# Substitutions in a nanobody designed against an MD-2-related lipid-recognition protein

The target was the MD-2-related lipid-recognition domain-containing protein of Polypedilum vanderplanki.

Target sequence: MSRWHLIFELFFLNLVFAKKAIFFYQKPQLNFDKNFLNISCDFSIYENGTKENPIEVLPEINAVFFKDVNIFTGSFSVTDVNSGQILIEQQFNICSWTKKSIFGYFLRPIIDLIENSSNFKIQCPFKKDKLMKIKQFDLKRFPFANFLPANKKRAVKITFNQGQKREEIICLVFYYMKVEINE

Starting nanobody (VHH), numbered sequentially along the chain: QVQLQESGGGLVQTGGSLRLSCKASGRTFSSYTFAWSRQAPGKQREFVASISGIDGSPYYSGSVKGRFTVSRDNAKETVYLQMNDLKPEDSAVYYCAAAGTFLLLVSNELYSYWGRGTQVTVSS

The predicted pose of the binder on its target:
């Protein structure tokens, strides 16, 4: 699958982007509740044989829950690192993403992106002792990557919570910068 | 593209309540994220609250959290701001804003469409 095909499926921009942009990522910081799950996120950086064209990082994520997850929620936020200003703060109920609803319908492209990169479907409940693997997930496919202005260092915080009291079980923090190339 | 019309402003006593409405016309309402911001004379526009297009999740600034509630009615294409326990420092022109994304945006500069505003005055 070509890069341009993946970009065309980027959420509801309804546009084919031919703009040149480079995304720089830092290795994520991953914290998780070892009593509830095991999870790893491994980034590999491959250069395209030149210093001017670095290869983008496509992480591999592996997770196993030690208990069934019947209620699964999360949040993500995007912050401008220099000013500390929060730009995006979105909460979501992962179980409701798979339901036939107006909001679930709008999320379908994101759900499909994740499921096409993984060995599982996003479907509650998430059963204990099942290996969940996401291969080569392209972070640029998230809606915020192209919406936010370029040339600013951003911090992304993603949390996942289980149960009615929203007990945090996963916290992922990473940094990126989008650099647009003027022609 | 999207036109926004605020209503429901007025004069209210300290401790009172008001409900603001923002009628949106134009493109697809349900995929848009909406916000309320306010501007008092001589001050910068202050972000108040936003509500996502994805699942109706709200976000509140610290100055209004617990007192204000943002909501949306997709069938009526209307966003509401319920303001309770109003204080004189809540007096301002209140603006409705929209962005063509379902993401919950919590910063004024990310909103592309703005209404003309409605005045809220809270008397002592």
């Amino acid at each position: 699958m070509s890069r341009w095909h993946l970009i065309f499926e980027l959420f509801f921009l309804n546009l084919v982007f031919a703009k040149k942009a480079i995304f720089f990522y830092q290795k994520p910081q991953l914290n998780f509740d070892k009593n509830f799950l095991n999870i790893s996120c491994d980034f590999s950086i491959y250069e395209n044989g030149t210093k001017e064209n670095p290869i983008e990082v496509l992480p591999e994520i592996n997770a196993v829950f030690f208990k069934d997850v019947n209620i699964f929620t999360g949040s993500f936020s995007v912050t401008d690192v220099n000013s500390g200003q929060i730009l995006i703060e979105q909460q979501f109920n992962i179980c409701s993403w798979t339901k036939k609803s107006i909001f679930g319908y709008f999320l379908r492209p994101i759900i499909d992106l994740i499921e096409n990169s993984s060995n599982f479907k996003i479907q509650c409940p998430f059963k204990k002792d099942k290996l969940m693997k996401i291969k080569q997930f392209d972070l640029k496919r998230f809606p915020f990557a192209n919406f936010l202005p370029a040339n600013k260092k951003r911090a992304v915080k993603i949390t996942f919570n289980q149960g009615q009291k929203r007990e945090e079980i996963i916290c992922l923090v990473f940094y990126y910068m989008k650099v647009e190339i003027n022609e | 593209q999207v036109q926004l019309q605020e209503s429901g402003g007025g004069l209210v006593q300290t401790g009172g309540s008001l409900r603001l409405s923002c009628k949106a016309s134009g493109r697809t309402f349900s995929s848009y994220t909406f916000a309320w911001s306010r501007q008092a004379p001589g001050k910068q526009r202050e972000f108040v609250a936003s509500i996502s297009g994805i699942d109706g999740s709200p976000y509140y600034s610290g100055s209004v959290k617990g007192r204000f509630t943002v909501s949306r009615d997709n069938a009526k294409e209307t966003v509401y701001l319920q303001m309770n326990d109003l204080k004189p420092e809540d007096s301002a022109v209140y603006y409705c804003a929209a962005a063509g994304t379902f993401l919950l945006l919590v910063s004024n500069e990310l909103y592309s469409y703005w209404g003309r505003g409605t005045q809220v005055t809270v008397s002592s």

All structures and effects on binding were computed, not measured, and reflect how a structure prediction model judged the interface.

## Round 1. Positions 99 and 101

Two CDR3 substitutions, A to Q at position 99 and T to F at position 101, were together predicted to stabilize the complex. A99 had made no lasting contact, whereas Q99 lay against target F147. T101 had met only F147, but the larger F101 also reached target P143 and F144, while binder L103 lost its contact with F144. Fuller coverage of this hydrophobic helical patch probably helped, although neither substitution could be credited alone. Both entered the parent sequence.

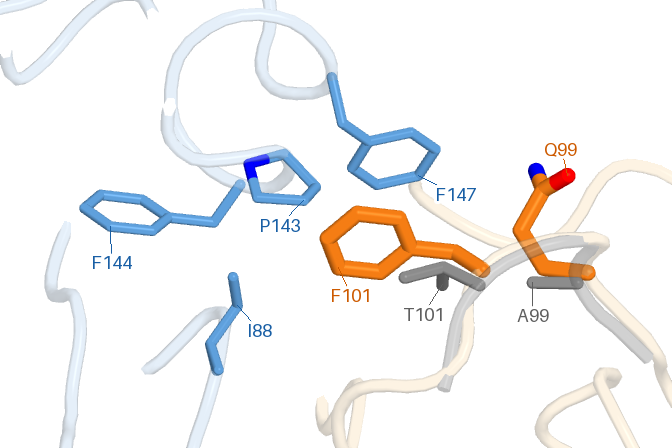
A to Q at position 99 and T to F at position 101 near target P143, F144 and F147, with old side chains gray, new ones orange and target residues blue. Only one of the repeated predictions is pictured each time, with dashes for its possible hydrogen bonds; the text counts only contacts that most of the models share.

## Round 2. Position 101

Changing F to I at position 101 left the predicted stability of the complex about the same. I101 kept the contact with target F147 but gave up P143 and F144, suggesting that a sizeable hydrophobic side chain on F147 was sufficient, aromatic or not. The parent sequence retained F101.

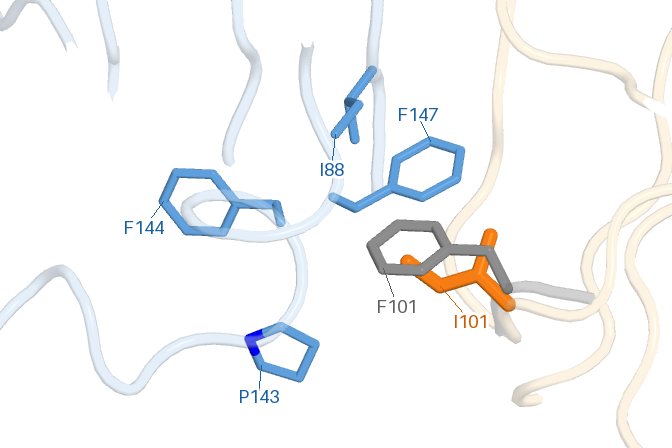
F to I at position 101, beside target P143, F144 and F147.

## Round 3. Positions 101 and 103

The combination of F to T at position 101 and L to F at position 103 was predicted to destabilize the complex severely, and was discarded. F101 had covered target P143, F144 and F147, and L103 had rested on target F76 and Q90, but the variant could not be placed reliably. Lost hydrophobic surface at 101, crowding at 103, or both may have been responsible.

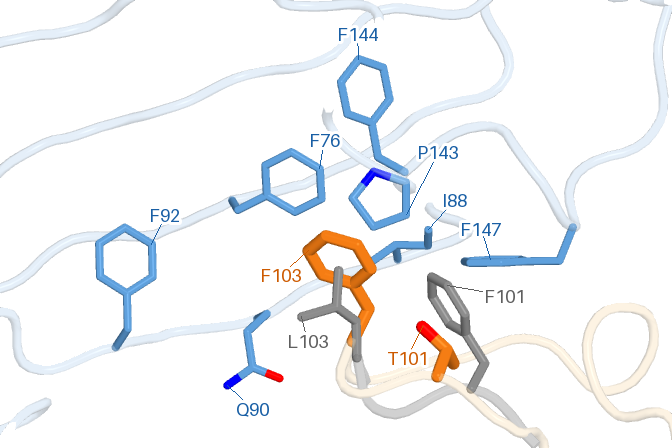
F to T at position 101 and L to F at position 103, with target F76, Q90, F144 and F147.

## Round 4. Positions 105 and 107

With L to Q at position 105 and S to D at position 107, the complex was predicted to be far less stable. L105 had contacted target I88 and F147, while S107 had hydrogen-bonded to target Q85 and touched L87. No dependable binding mode emerged, perhaps because an amide and a carboxylate are costly to bury against a largely nonpolar surface. Neither was kept.

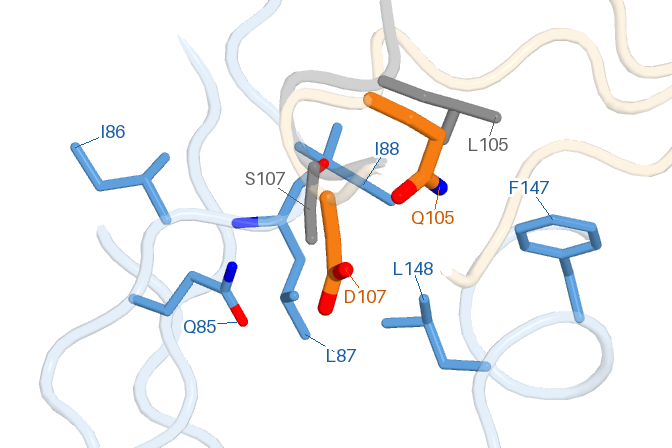
L to Q at position 105 and S to D at position 107, overlaid on the earlier pose near target Q85, L87, I88 and F147.

## Round 5. Position 31

In CDR1, S to R at position 31 was predicted to stabilize the complex and joined the parent sequence. Both serine and arginine lay against target F106, so the contacts did not explain the gain.

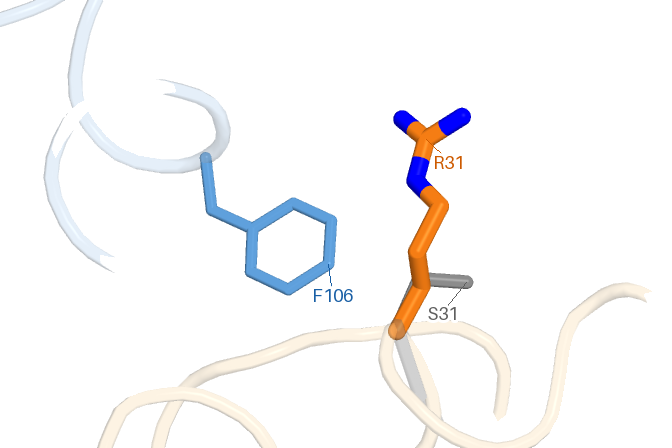
S to R at position 31, next to target F106.

## Round 6. Positions 104 and 110

Substituting L to P at position 104 and L to F at position 110 was predicted to destabilize the complex greatly. L104 had formed a main-chain hydrogen bond with the backbone of target E89, in a strand, and another backbone bond to Q90. L110 had nestled against target L87, F147 and L148. The variant had no trustworthy pose and was dropped. Proline lacks an amide hydrogen and may have disrupted the strand pairing, though its effect was not isolated.

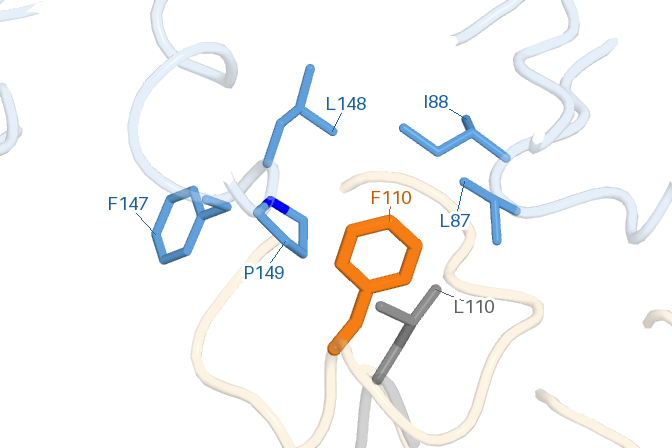
L to F at position 110, among target L87, F147 and L148.

## Round 7. Position 101

On its own, F to N at position 101 was predicted to destabilize the complex strongly. Where F101 had spanned target P143, F144 and F147, N101 only grazed F147. Binder F102 also lost target P143, and binder L103 lost Q90. Since isoleucine had been tolerated, the likely cause was lost hydrophobicity more than the missing ring. F101 stayed.

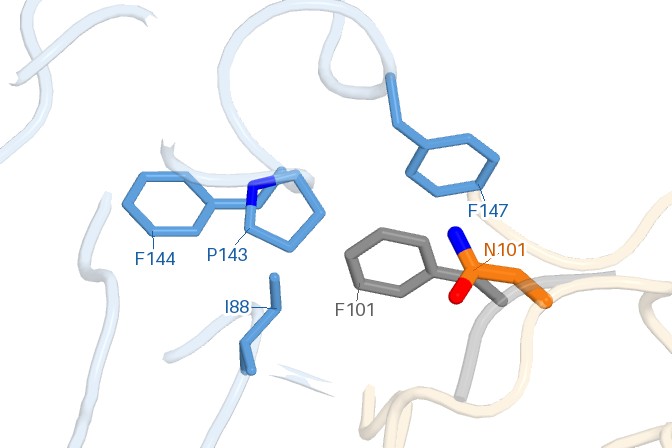
F to N at position 101, facing target P143, F144 and F147.

## Round 8. Positions 30 and 53

The pair S to W at position 30, in CDR1, and G to A at position 53, in CDR2, was predicted to stabilize the complex. Both old residues had merely brushed target F106. W30 now lay across Y105 and F106 of that target helix, A53 met F106, and the neighbouring binder residue I54 gained a contact with F106 as well. The added nonpolar surface plausibly buried these aromatic rings better, though each substitution's share was unknown. Both were carried into the parent sequence.

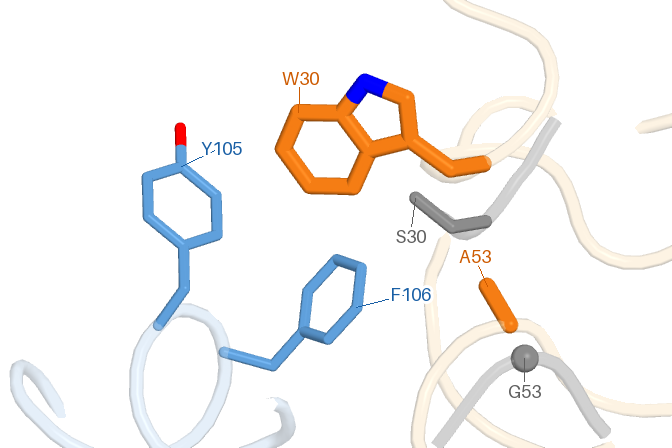
S to W at position 30 and G to A at position 53, with target Y105 and F106.

## Round 9. Position 55

A charge reversal in CDR2, D to R at position 55, was predicted to destabilize the complex. D55 had hydrogen-bonded to target Q90 and leaned on F103, whereas R55 found no consistent partner. Binder A53, I54 and L104 also lost packing against target F106, L107 and Q90, respectively. The long cationic side chain probably could not replace a short hydrogen-bond acceptor, and D55 was retained.

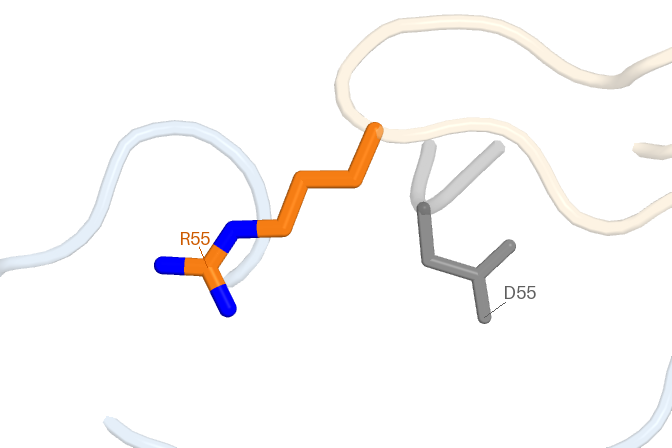
D to R at position 55, with the old binder overlaid on the new pose and no target residue near enough to draw.

## Round 10. Positions 54 and 58

Together, I to L at position 54 and P to T at position 58 were predicted neither to stabilize nor to destabilize the complex appreciably. L54 kept the contacts with target F106 and L107 and added Q90 and F103, while position 58 made no regular contact with either side chain. Extra contacts thus did not guarantee a better prediction, and the parent sequence was unchanged.

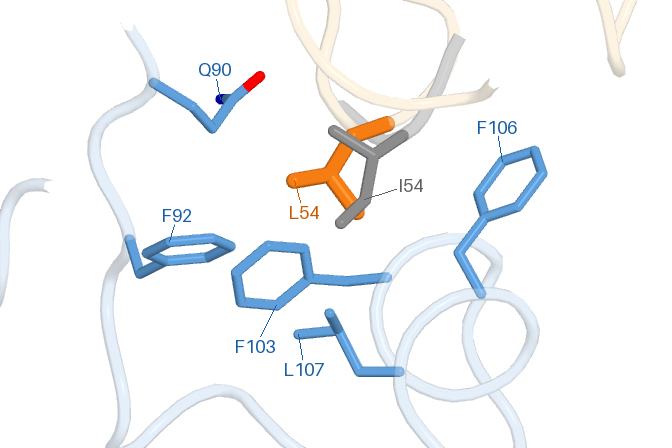
I to L at position 54, near target Q90, F103, F106 and L107.

## Round 11. Positions 57 and 103

For S to P at position 57 with L to I at position 103, the prediction was a less stable complex. P57 touched target Q91 but lacked the hydroxyl group of S57, and the hydrogen bond to Q90 disappeared. I103 kept target Q90 but lost F76 and I88. Despite some new contacts elsewhere, binder D55 lost its bond to Q90 and I54 left target L107. Either the missing hydrogen bonds or a poorer fit of the β-branched isoleucine could explain the decline. The pair was set aside.

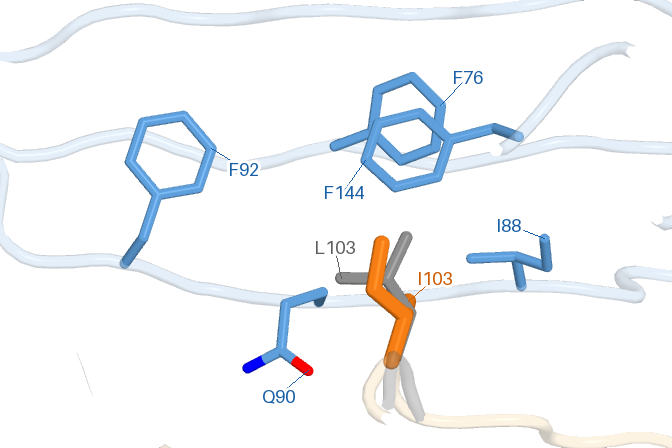
L to I at position 103, with target F76, I88 and Q90.

## Round 12. Positions 103 and 104

Introducing L to A at position 103 and L to D at position 104 was predicted to destabilize the complex heavily. L103 had sat against target F76, I88 and Q90, and L104 against E89 and Q90. The variant gave no credible placement and was not kept. Alanine may have left a cavity, and aspartate may have been repelled by target E89.

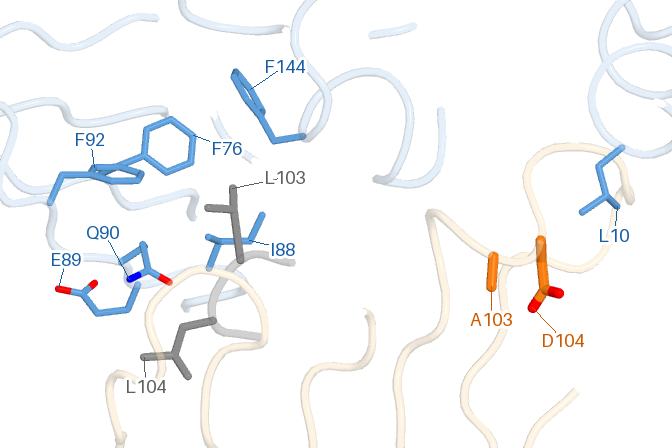
L to A at position 103 and L to D at position 104, overlaid on the earlier pose near target F76, I88, E89 and Q90.

## Round 13. Position 99

The single substitution Q to E at position 99 was predicted to destabilize the complex sharply. The contact with target F147 vanished, the nanobody shifted, and binder V106 and S107 lost target E89 and L87, respectively. Because the two side chains are nearly identical in shape, a negative charge beside the hydrophobic patch was the likeliest cause. Q99 remained.

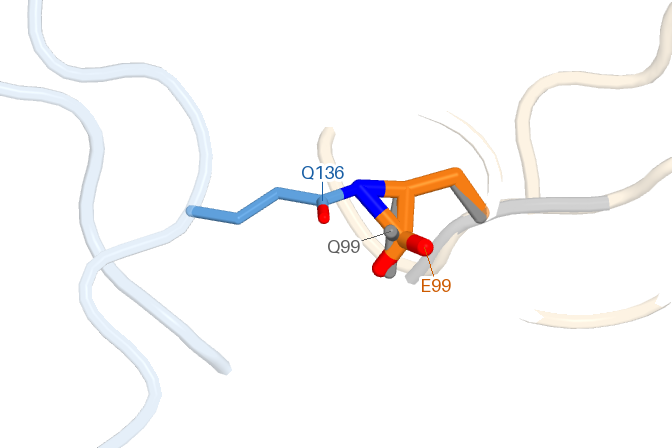
Q to E at position 99, with target Q136 and the old binder overlaid on the new pose.

## Round 14. Positions 54 and 110

When I to V at position 54 accompanied L to F at position 110, a large destabilization was predicted. V54 kept target F106 and exchanged L107 for F103, while F110 added target P149 to the leucine's contacts. In CDR2, D55 lost target F103, S57 its bond to Q90, and Y59 its contact with E89. The bulkier ring may have disturbed the nanobody's seating, consistent with round 6, but it was never tested alone. Neither substitution was adopted.

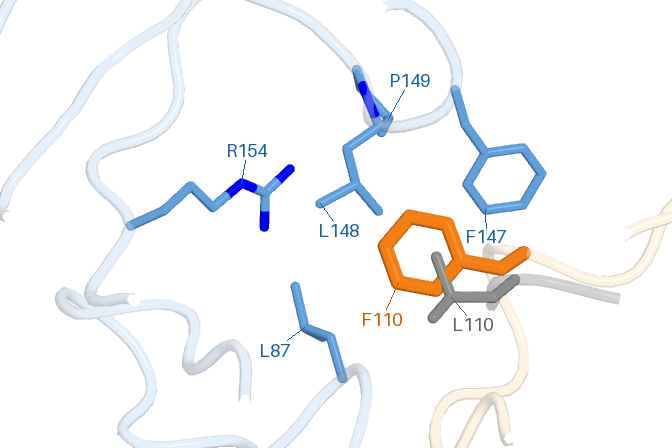
L to F at position 110, beside target L87, F147, L148 and P149.

## Round 15. Positions 101 and 102

Changing F to I at both positions 101 and 102 was predicted to destabilize the complex greatly, and the parent sequence stood. I101 again touched only target F147, and I102 kept target F106 but lost I110 and P143. Binder A53, D55 and S57 also lost contacts. As I101 had been neutral in an earlier parent sequence, position 102 was the likelier cause, where isoleucine seemed too short to bridge two helical patches.

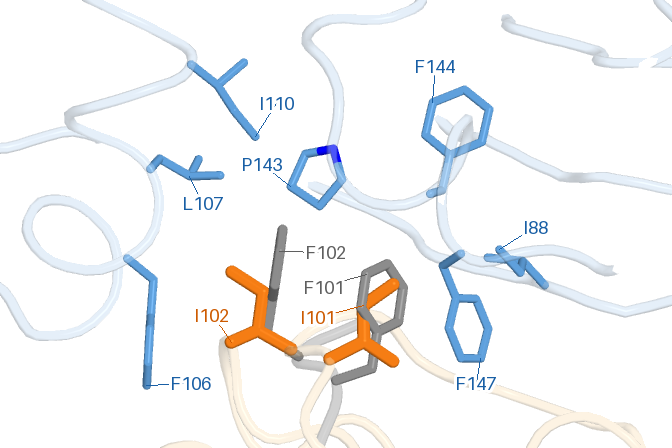
F to I at positions 101 and 102, with target F106, I110, P143 and F147.

## Round 16. Positions 31 and 101

Two reversions, R to S at position 31 and F to T at position 101, were predicted to make the complex much less stable and were rejected. R31 had only skimmed target Y105 and F106, whereas F101 had covered target P143, F144 and F147. Neither replacement held a contact, and binder A53 and D55 lost theirs. The result fitted a need for hydrophobic bulk at 101, although round 5 suggested that removing R31 also mattered.

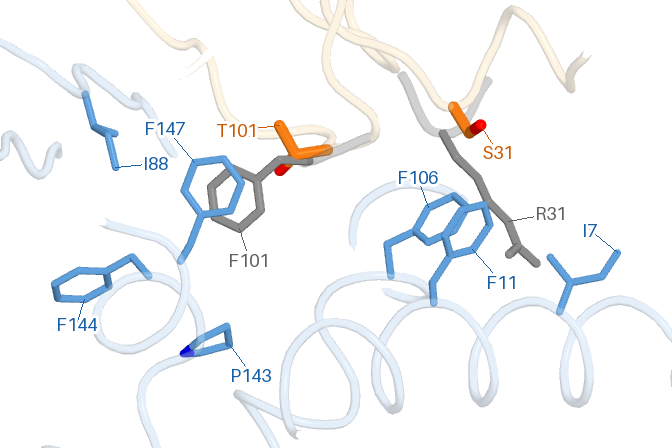
R to S at position 31 and F to T at position 101, with target F106, P143, F144 and F147.

## The final design and what the predictions favored

The best design was the parent sequence established in round 8, carrying W30, R31, A53, Q99 and F101. Its interface was modelled with confidence, and its complex was predicted to be far more stable than the starting one.

Final sequence: QVQLQESGGGLVQTGGSLRLSCKASGRTFWRYTFAWSRQAPGKQREFVASISAIDGSPYYSGSVKGRFTVSRDNAKETVYLQMNDLKPEDSAVYYCAAQGFFLLLVSNELYSYWGRGTQVTVSS

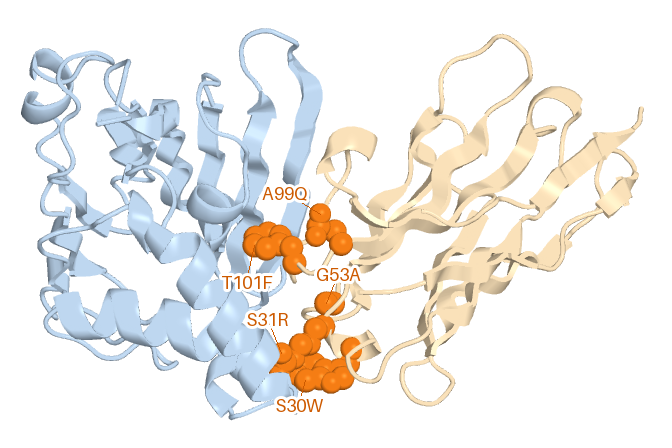
The final complex, with the target pale blue, the binder pale orange and side chains that differ from the start as orange spheres.

CDR3 carried most of the modelled interface. The backbones of binder L104 and V106 paired with target E89 and L87, S107 bonded to target Q85, and binder Q99, F101, L105 and L110 surrounded target F147. The predictions favored an uncharged residue at 99 and a large hydrophobic one, F or I, at 101. Paired substitutions gave less direct support for keeping F102, S107 and the leucines at 103, 104, 105 and 110.

In the other loops, the predictions favored R31, nonpolar side chains at 30, 53 and 54 around target F106, and short hydrogen-bonding residues at 55 and probably 57 facing target Q90. They argued against glutamate at 99, small polar residues at 101 and arginine at 55. Less certainly, they also disfavored proline or acidic residues along the paired strand, and phenylalanine in place of leucine at 103 or 110.